The target is a DUF86 domain-containing protein from Methanoculleus.

Target sequence: MVLHALLVSIQASIDIANHLIAASSSRRPETYRESFAILCDEGLIPEDLSVQLSDLAGFRNVLVHLYCRLDLDEVYGVLQDDLPVVNRYRDLVRAMLRDRLLPE

Starting nanobody, numbered sequentially along the chain: QLQLVESGGGLVQAGGSLRLSCTASGRTDIMGWFRQGPGKEREFVALIAWSGRRTYYADSVKGRFTISRDNAKNTLYLQMNSLKSEDTAVYYCAAFLDDVREPYGKPYWGKGTRVTVSS

Modelled complex:
Amino acid sequence: MVLHALLVSIQASIDIANHLIAASSSRRPETYRESFAILCDEGLIPEDLSVQLSDLAGFRNVLVHLYCRLDLDEVYGVLQDDLPVVNRYRDLVRAMLRDRLLPE
Amino acid sequence: QLQLVESGGGLVQAGGSLRLSCTASGRTDIMGWFRQGPGKEREFVALIAWSGRRTYYADSVKGRFTISRDNAKNTLYLQMNSLKSEDTAVYYCAAFLDDVREPYGKPYWGKGTRVTVSS
Repeated sequence: MVLHALLVSIQASIDIANHLIAASSSRRPETYRESFAILCDEGLIPEDLSVQLSDLAGFRNVLVHLYCRLDLDEVYGVLQDDLPVVNRYRDLVRAMLRDRLLPE
Repeated sequence: QLQLVESGGGLVQAGGSLRLSCTASGRTDIMGWFRQGPGKEREFVALIAWSGRRTYYADSVKGRFTISRDNAKNTLYLQMNSLKSEDTAVYYCAAFLDDVREPYGKPYWGKGTRVTVSS
């Protein structure tokens, strides 16, 4: 449950980034790290958040392929440290959409 | 095809130190170290995110091992201090690509470097 929720949250963050890029830029990222970098270059997210989200996207692959090799305490630690990052990103995107793209 | 080459293994006395290196043939994302002791399954040792700012350690090595990376050289390191006999293992470098064409791509592994800790 905890692991699945973390994976879903990470994937949603990547999907949001790609949708925003498609709406606002002609750039086409080749990596998910590049996706967050484009958002940062466009002024949509701060640099620290871009780095944090990029690192979290990389950790997603570890969770998919190697979760049985990890200690549950380490997975819990990731959740505690990384959920605020995802929440901050979600809040920034929500605020941006309210101000710019909110439907009537 | 990503290639990973480990080095730095050897024989060391308990309480001693070794530094392992792993050079990647191309760009990587998250990287890490795993190890396999005699008659045991491969187990997690440490991971480091591409930025170098996020690291993860197995409880058995916390405070003794330090993972780091140099992205300009495509090289991963493991500084192993206060070595114990139970650290004897083949140490494997692992790396992931961050490629939109393979969003859930499997890890790449090196061939391993042997560490033997004598008492």

All structures and changes in binding described here are computational predictions, not measurements.

## Variant 1: Tyr104 and Pro107

Mutating Tyr104 to Leu and Pro107 to Ala in the starting nanobody, the initial baseline, is predicted to impair binding. Tyr104 hydrogen-bonds to target Gln11 and lies against Arg60 and Val64. Leucine keeps the Val64 contact and a backbone hydrogen bond to target His65, but loses Gln11 and Arg60. Alanine still touches target His65 but, unlike proline, misses Leu66. Either loss could be responsible, and neither mutation is kept.

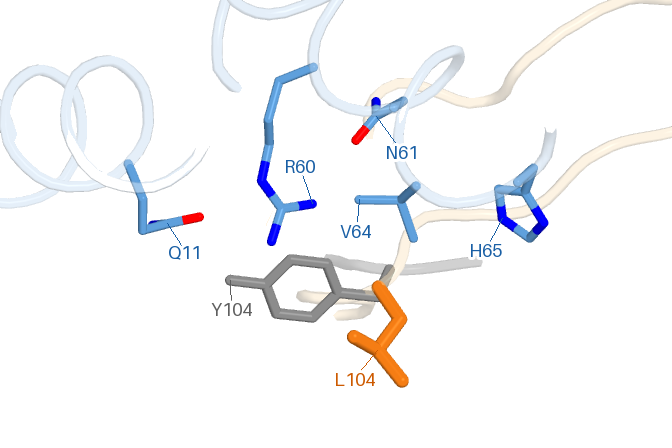
Binder Tyr104 (gray) to Leu (orange), with target Gln11, Arg60, Val64 and His65 in blue. Here and below, any dashes link polar atoms that lie close in one sampled model; the description keeps to bonds found in a majority of the models.

## Variant 2: Asp98 and Val100

The binder mutations Asp98 to Tyr and Val100 to Tyr have a negative predicted effect. Tyr100 preserves valine's contacts with target Glu30, Thr31 and Tyr32, reaches Ile14 and Pro29, and adds hydrogen bonds to Asn18 and Ser35. Tyr98 rests against target Tyr32 and Asn61 but lacks aspartate's hydrogen bond to the Tyr32 backbone. That loss, or the difficulty of fitting large rings into one loop, may outweigh the added contacts. The baseline is unchanged.

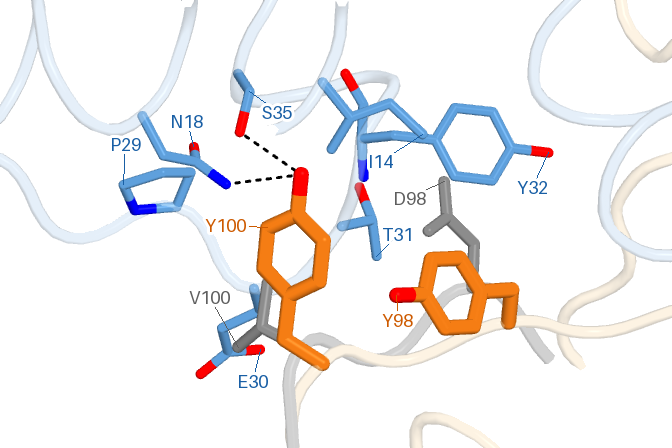
Binder Asp98 to Tyr and Val100 to Tyr, with target Asn18, Glu30, Thr31, Tyr32 and Ser35.

## Variant 3: Phe96

Changing binder Phe96 to His is predicted to impair binding. The phenyl ring spans a helical patch formed by target Asn61, Val62, His65 and Leu66. Histidine retains the polar Asn61 and His65 but loses the aliphatic Val62 and Leu66, suggesting that a smaller, more polar ring covers the hydrophobic part poorly. Phe96 stays.

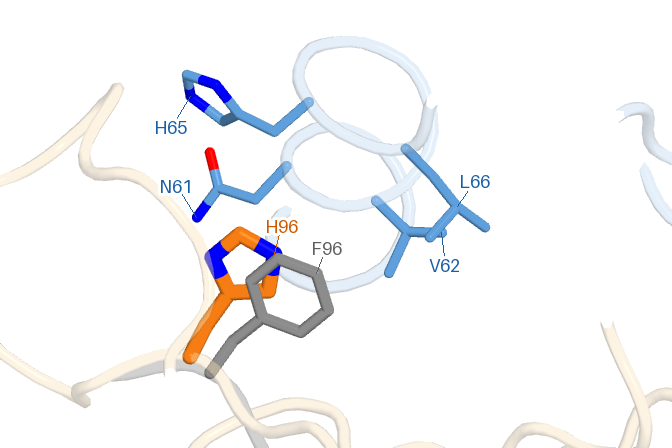
Binder Phe96 to His, beside target Asn61, Val62, His65 and Leu66.

## Variant 4: Phe96 and Leu97

For binder Phe96 to Leu combined with Leu97 to Ile, the predicted effect is negative. Leu96 reaches target Asn61 and Val62 but falls short of His65 and Leu66. Leu97 only grazes target Asn61, and isoleucine finds no consistent partner. Hydrophobicity without the ring's reach may be insufficient at position 96, although the neighboring mutation could also contribute. Both are discarded.

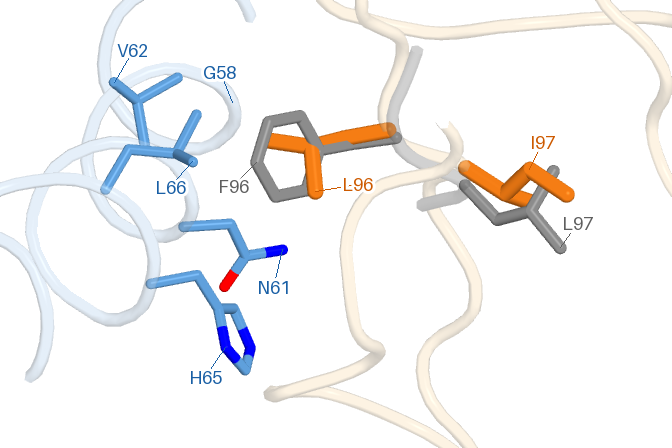
Binder Phe96 to Leu and Leu97 to Ile, with target Asn61, Val62, His65 and Leu66.

## Variant 5: Phe96

The single binder mutation Phe96 to Thr is predicted to impair binding. Threonine merely brushes target Asn61 and Val62 and no longer meets His65 or Leu66. A new hydrogen bond from the binder's Pro103 backbone to target Asn61 apparently cannot make up for the missing ring, and the baseline stands.

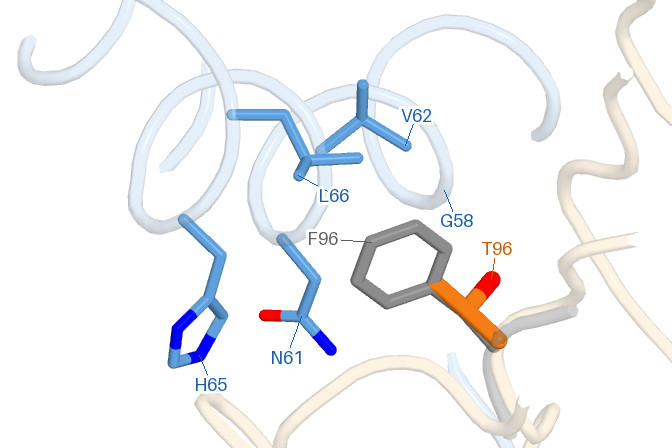
Binder Phe96 to Thr, near target Gly58, Asn61, Val62, His65 and Leu66.

## Variant 6: Phe96

With binder Phe96 to Asn, the predicted effect is strongly negative. Asparagine forms a hydrogen bond to the backbone of target Gly58 but gives up all of the ring's contacts with Asn61, Val62, His65 and Leu66. A short amide is costly to remove from water and probably a poor match for this partly nonpolar surface. The mutation is not retained.

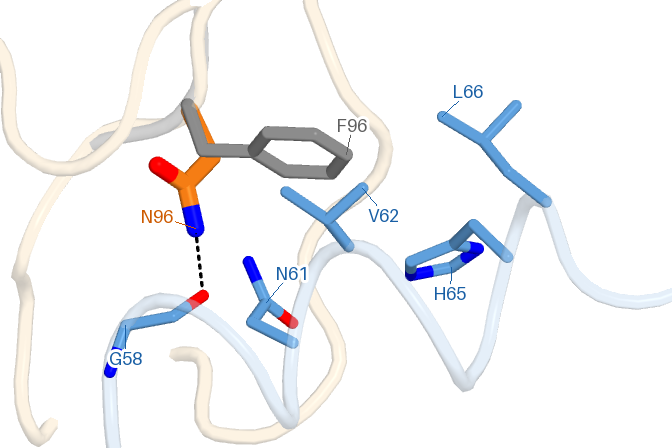
Binder Phe96 to Asn, with target Gly58, Asn61, Val62, His65 and Leu66.

## Variant 7: Asp98 and Asp99

Together, binder Asp98 to Asn and Asp99 to Gly leave predicted binding essentially unchanged. Asparagine, close to aspartate in size, still engages the target Tyr32 backbone, using its own main chain, and adds hydrogen bonds to Asn61 and the Gly58 backbone. Position 99 hardly meets the target in either form. Losses elsewhere, including the contact of binder Phe96 with target His65, may offset the gains. The baseline keeps both aspartates.

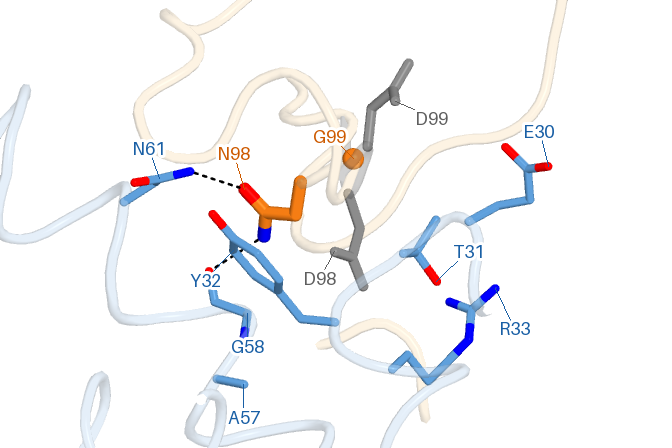
Binder Asp98 to Asn and Asp99 to Gly, with target Glu30, Thr31, Tyr32, Gly58 and Asn61.

## Variant 8: Phe96 and Lys106

Pairing Phe96 to Val with Lys106 to His in the binder is predicted to impair binding. Valine holds on to target Asn61 but loses Val62, His65 and Leu66, while lysine and histidine at position 106 both just skim target His65. The result fits the earlier replacements of Phe96, though it does not separate the two mutations. Neither is carried forward.

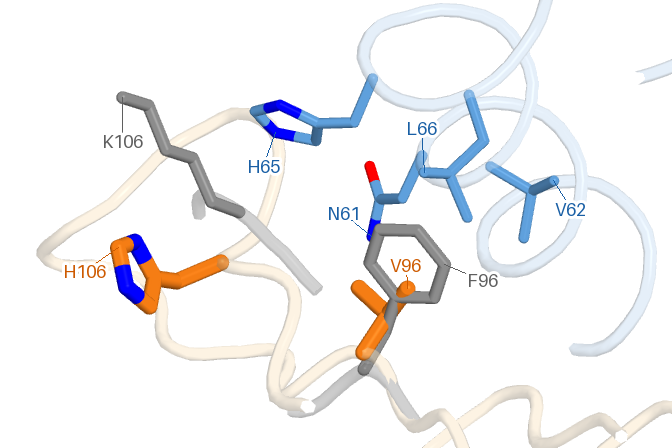
Binder Phe96 to Val and Lys106 to His, beside target Asn61, Val62, His65 and Leu66.

## Variant 9: Asp29 and Tyr56

Mutating binder Asp29 to Trp and Tyr56 to His is predicted to improve binding. Position 29 trades a salt bridge with target Arg33 for contact with Tyr32, Ala57 and Gly58 and a hydrogen bond to the Ser54 backbone. Alanine and glycine leave a helix surface open, which plausibly suits a broad indole ring.

His56 keeps tyrosine's contact with target Phe59 and, in this structure, exchanges Val78 for a hydrogen bond to Glu74. Either mutation or both may supply the benefit, and both enter the new baseline.

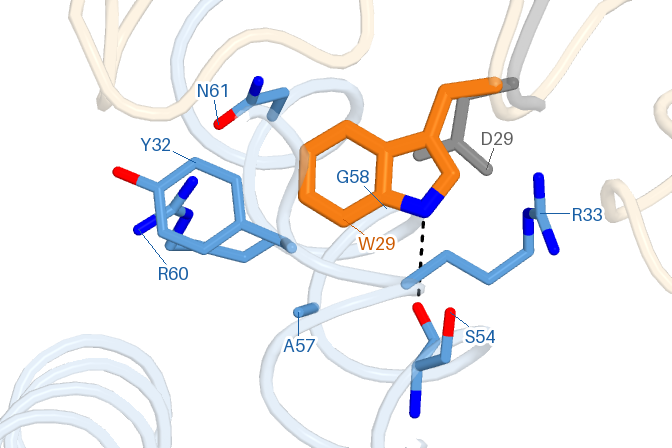
Binder Asp29 to Trp, with target Tyr32, Arg33, Ser54, Ala57 and Gly58.

## Variant 10: Ser51 and Gly105

On this baseline, binder Ser51 to Leu and Gly105 to Ala have a negative predicted effect. Leucine touches target Val51 but cannot reproduce serine's hydrogen bond to Asp55. Position 105 keeps its backbone hydrogen bond to target His65. Depriving the carboxylate of a polar partner is a plausible cost, although alanine could also restrict a loop conformation available to glycine. The pair is dropped.

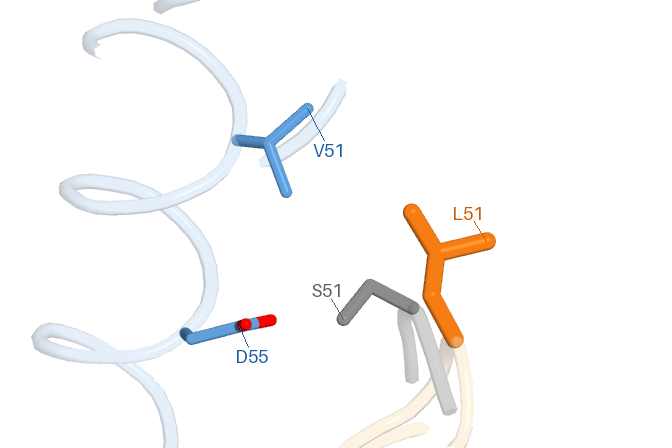
Binder Ser51 to Leu, near target Val51 and Asp55.

## Variant 11: Ala49 and Asp98

Binder Ala49 to Val together with Asp98 to Leu is predicted to impair binding severely. In the baseline, Ala49 sits against target Asp55, and Asp98 hydrogen-bonds to the target backbone at Tyr32 and Arg33. The variant cannot be placed reliably on the target, so its contacts are unknown. Crowding by valine and leucine's lack of a polar group are only possible explanations. The baseline remains.

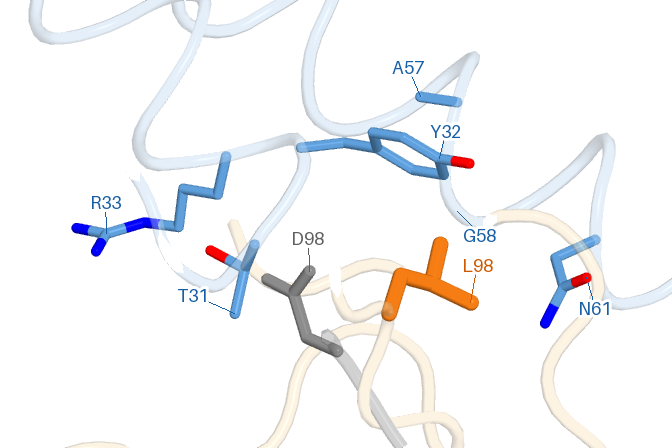
Binder Asp98 to Leu, with target Thr31, Tyr32, Arg33 and Asn61.

## Variant 12: Arg27

The predicted effect of binder Arg27 to Lys is about neutral. Lysine preserves the salt bridge with target Glu30 and loses the contact with Thr31. The two long, positively charged side chains appear largely interchangeable here, and the baseline retains arginine.

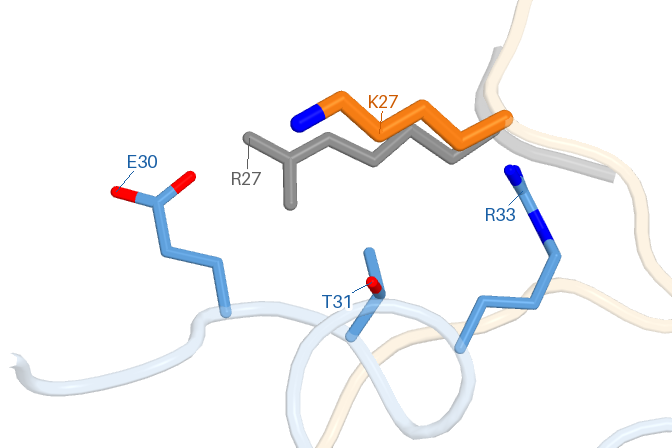
Binder Arg27 to Lys, beside target Glu30, Thr31 and Arg33.

## Variant 13: Arg54 and Pro107

Changing binder Arg54 to Glu and Pro107 to Leu is predicted to impair binding. Arginine lies against target Phe59 and forms a salt bridge with Asp82, whereas glutamate loses both and puts a negative charge near that aspartate. Leu107 touches target Leu66 but not His65, and binder Tyr104 loses its hydrogen bond to target Gln11. Charge repulsion and disturbed loop packing may both contribute, and neither mutation is adopted.

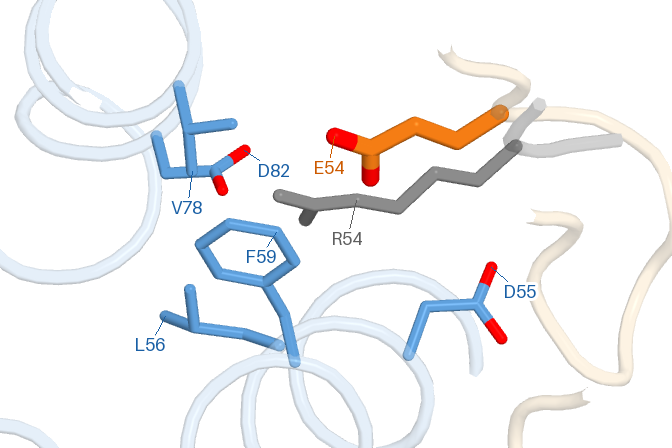
Binder Arg54 to Glu, with target Phe59, Val78 and Asp82.

## Variant 14: Arg54 and Asp99

For binder Arg54 to Gly with Asp99 to Gly, the predicted effect is strongly negative. Gly54 has no salt bridge to target Asp82 and only slight contact with Phe59, while position 99 remains peripheral. Because Gly99 also occurs in the neutral variant 7, removing arginine is the likelier cause, although the accompanying mutations differ and added loop flexibility may matter. The baseline is kept.

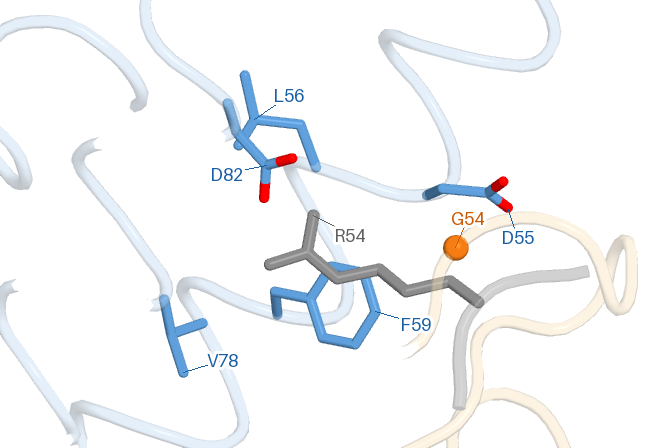
Binder Arg54 to Gly, near target Phe59, Val78 and Asp82.

## Variant 15: Pro107

On its own, binder Pro107 to Ala is predicted to impair binding. The proline ring nestles against target His65 and Leu66, whereas alanine only grazes Leu66. This isolates a mutation from variant 1, now on a different baseline, and suggests that proline contributes through its contacts, its backbone rigidity or both. Pro107 stays.

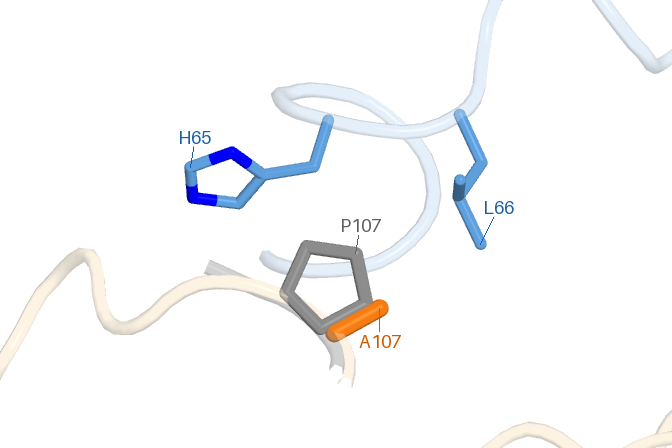
Binder Pro107 to Ala, beside target His65 and Leu66.

## Variant 16: Arg27

With binder Arg27 to Ser, the predicted effect is positive. Serine gives up the salt bridge with target Glu30 and the contact with Thr31, and makes no lasting interaction in return. Binder Trp29 also loses its hydrogen bond to the target Ser54 backbone. The contacts therefore do not explain the gain, though a small residue may suit this loop better than a long, charged one. Ser27 joins the baseline.

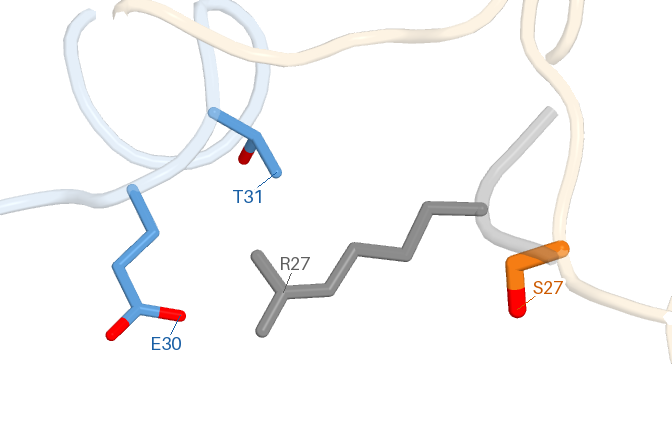
Binder Arg27 to Ser, with target Glu30 and Thr31.

## Variant 17: Tyr104 and Lys106

The binder mutations Tyr104 to Glu and Lys106 to Tyr are predicted to impair binding greatly. Like leucine in variant 1, Glu104 keeps target Val64 and the backbone hydrogen bond to His65 but loses Gln11 and Arg60. Lys106 rests against target His65 in this baseline, and tyrosine scarcely reaches it. Both positions lose contact, so the cost cannot be assigned to either. The pair is discarded.

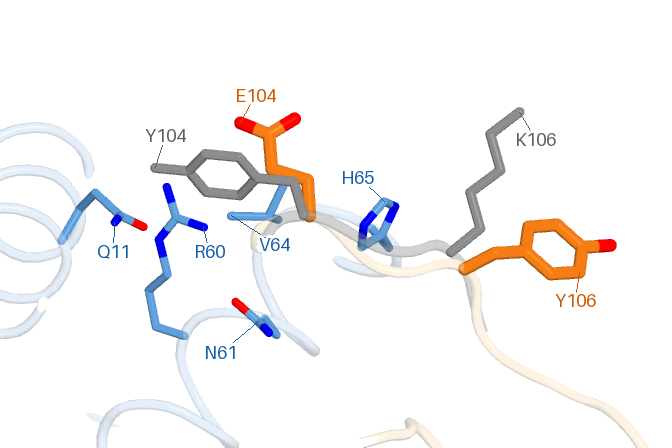
Binder Tyr104 to Glu and Lys106 to Tyr, with target Gln11, Arg60, Val64 and His65.

## Variant 18: Asp98 and Tyr104

Combining binder Asp98 to Tyr with Tyr104 to Trp has a strongly negative predicted effect. Tyr98 contacts target Tyr32 and Asn61 but forfeits the hydrogen bonds to the Tyr32 and Arg33 backbone. Trp104 retains target Val64 while losing Arg60 and the hydrogen bonds to Gln11 and His65. Aromatic bulk appears to be a poor substitute for these polar interactions, and neither mutation is kept.

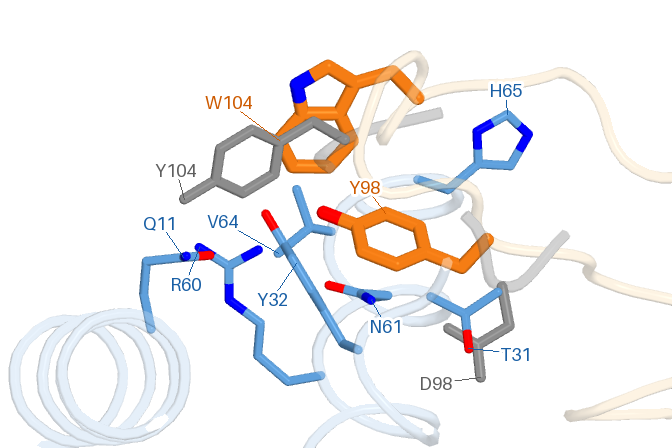
Binder Asp98 to Tyr and Tyr104 to Trp, with target Gln11, Tyr32, Arg60, Asn61, Val64 and His65.

## Final design and target preferences

The best design overall is variant 16, which carries Arg27 to Ser, Asp29 to Trp and Tyr56 to His. Together these mutations are predicted to improve binding over the starting nanobody, and the interface is modelled with confidence.

Final sequence: QLQLVESGGGLVQAGGSLRLSCTASGSTWIMGWFRQGPGKEREFVALIAWSGRRTHYADSVKGRFTISRDNAKNTLYLQMNSLKSEDTAVYYCAAFLDDVREPYGKPYWGKGTRVTVSS

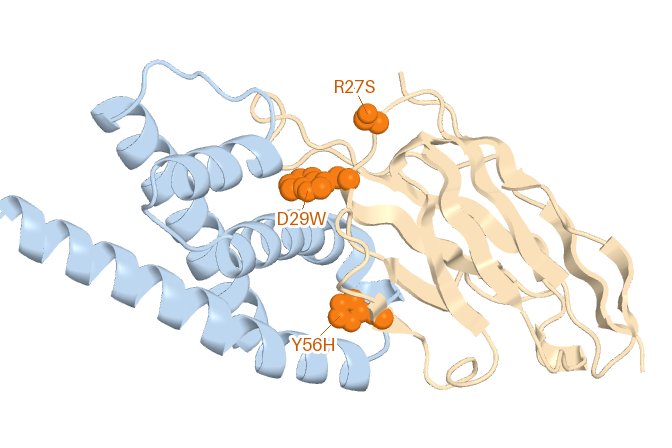
The final complex, with the target in pale blue, the binder in pale orange and the side chains that differ from the start as orange spheres.

The predictions favor a binder that covers the target helix from Arg60 to Leu66 with well-fitted rings. Binder Phe96 spans target Val62 and Leu66, Tyr104 combines packing with a hydrogen bond to target Gln11, and Pro107 meets target His65 and Leu66. Every variant replacing one of these fares worse, although Tyr104 is only changed alongside another residue.

Around this core, they favor specific polar partners: arginine at binder position 54 for target Asp82, serine at 51 for target Asp55, and aspartate or perhaps asparagine at 98 for the target backbone around Tyr32. Tryptophan at binder position 29, over target Ala57 and Gly58, is favored jointly with histidine at 56, beside target Glu74. All of these preferences rest on paired mutations. At binder position 27, a single mutation shows serine preferred despite the loss of a salt bridge.

The predictions disfavor smaller or polar residues at binder position 96 and alanine at 107. They also disfavor the tested combinations with glutamate or glycine at 54, bulky residues at 98, or leucine, glutamate or tryptophan at 104.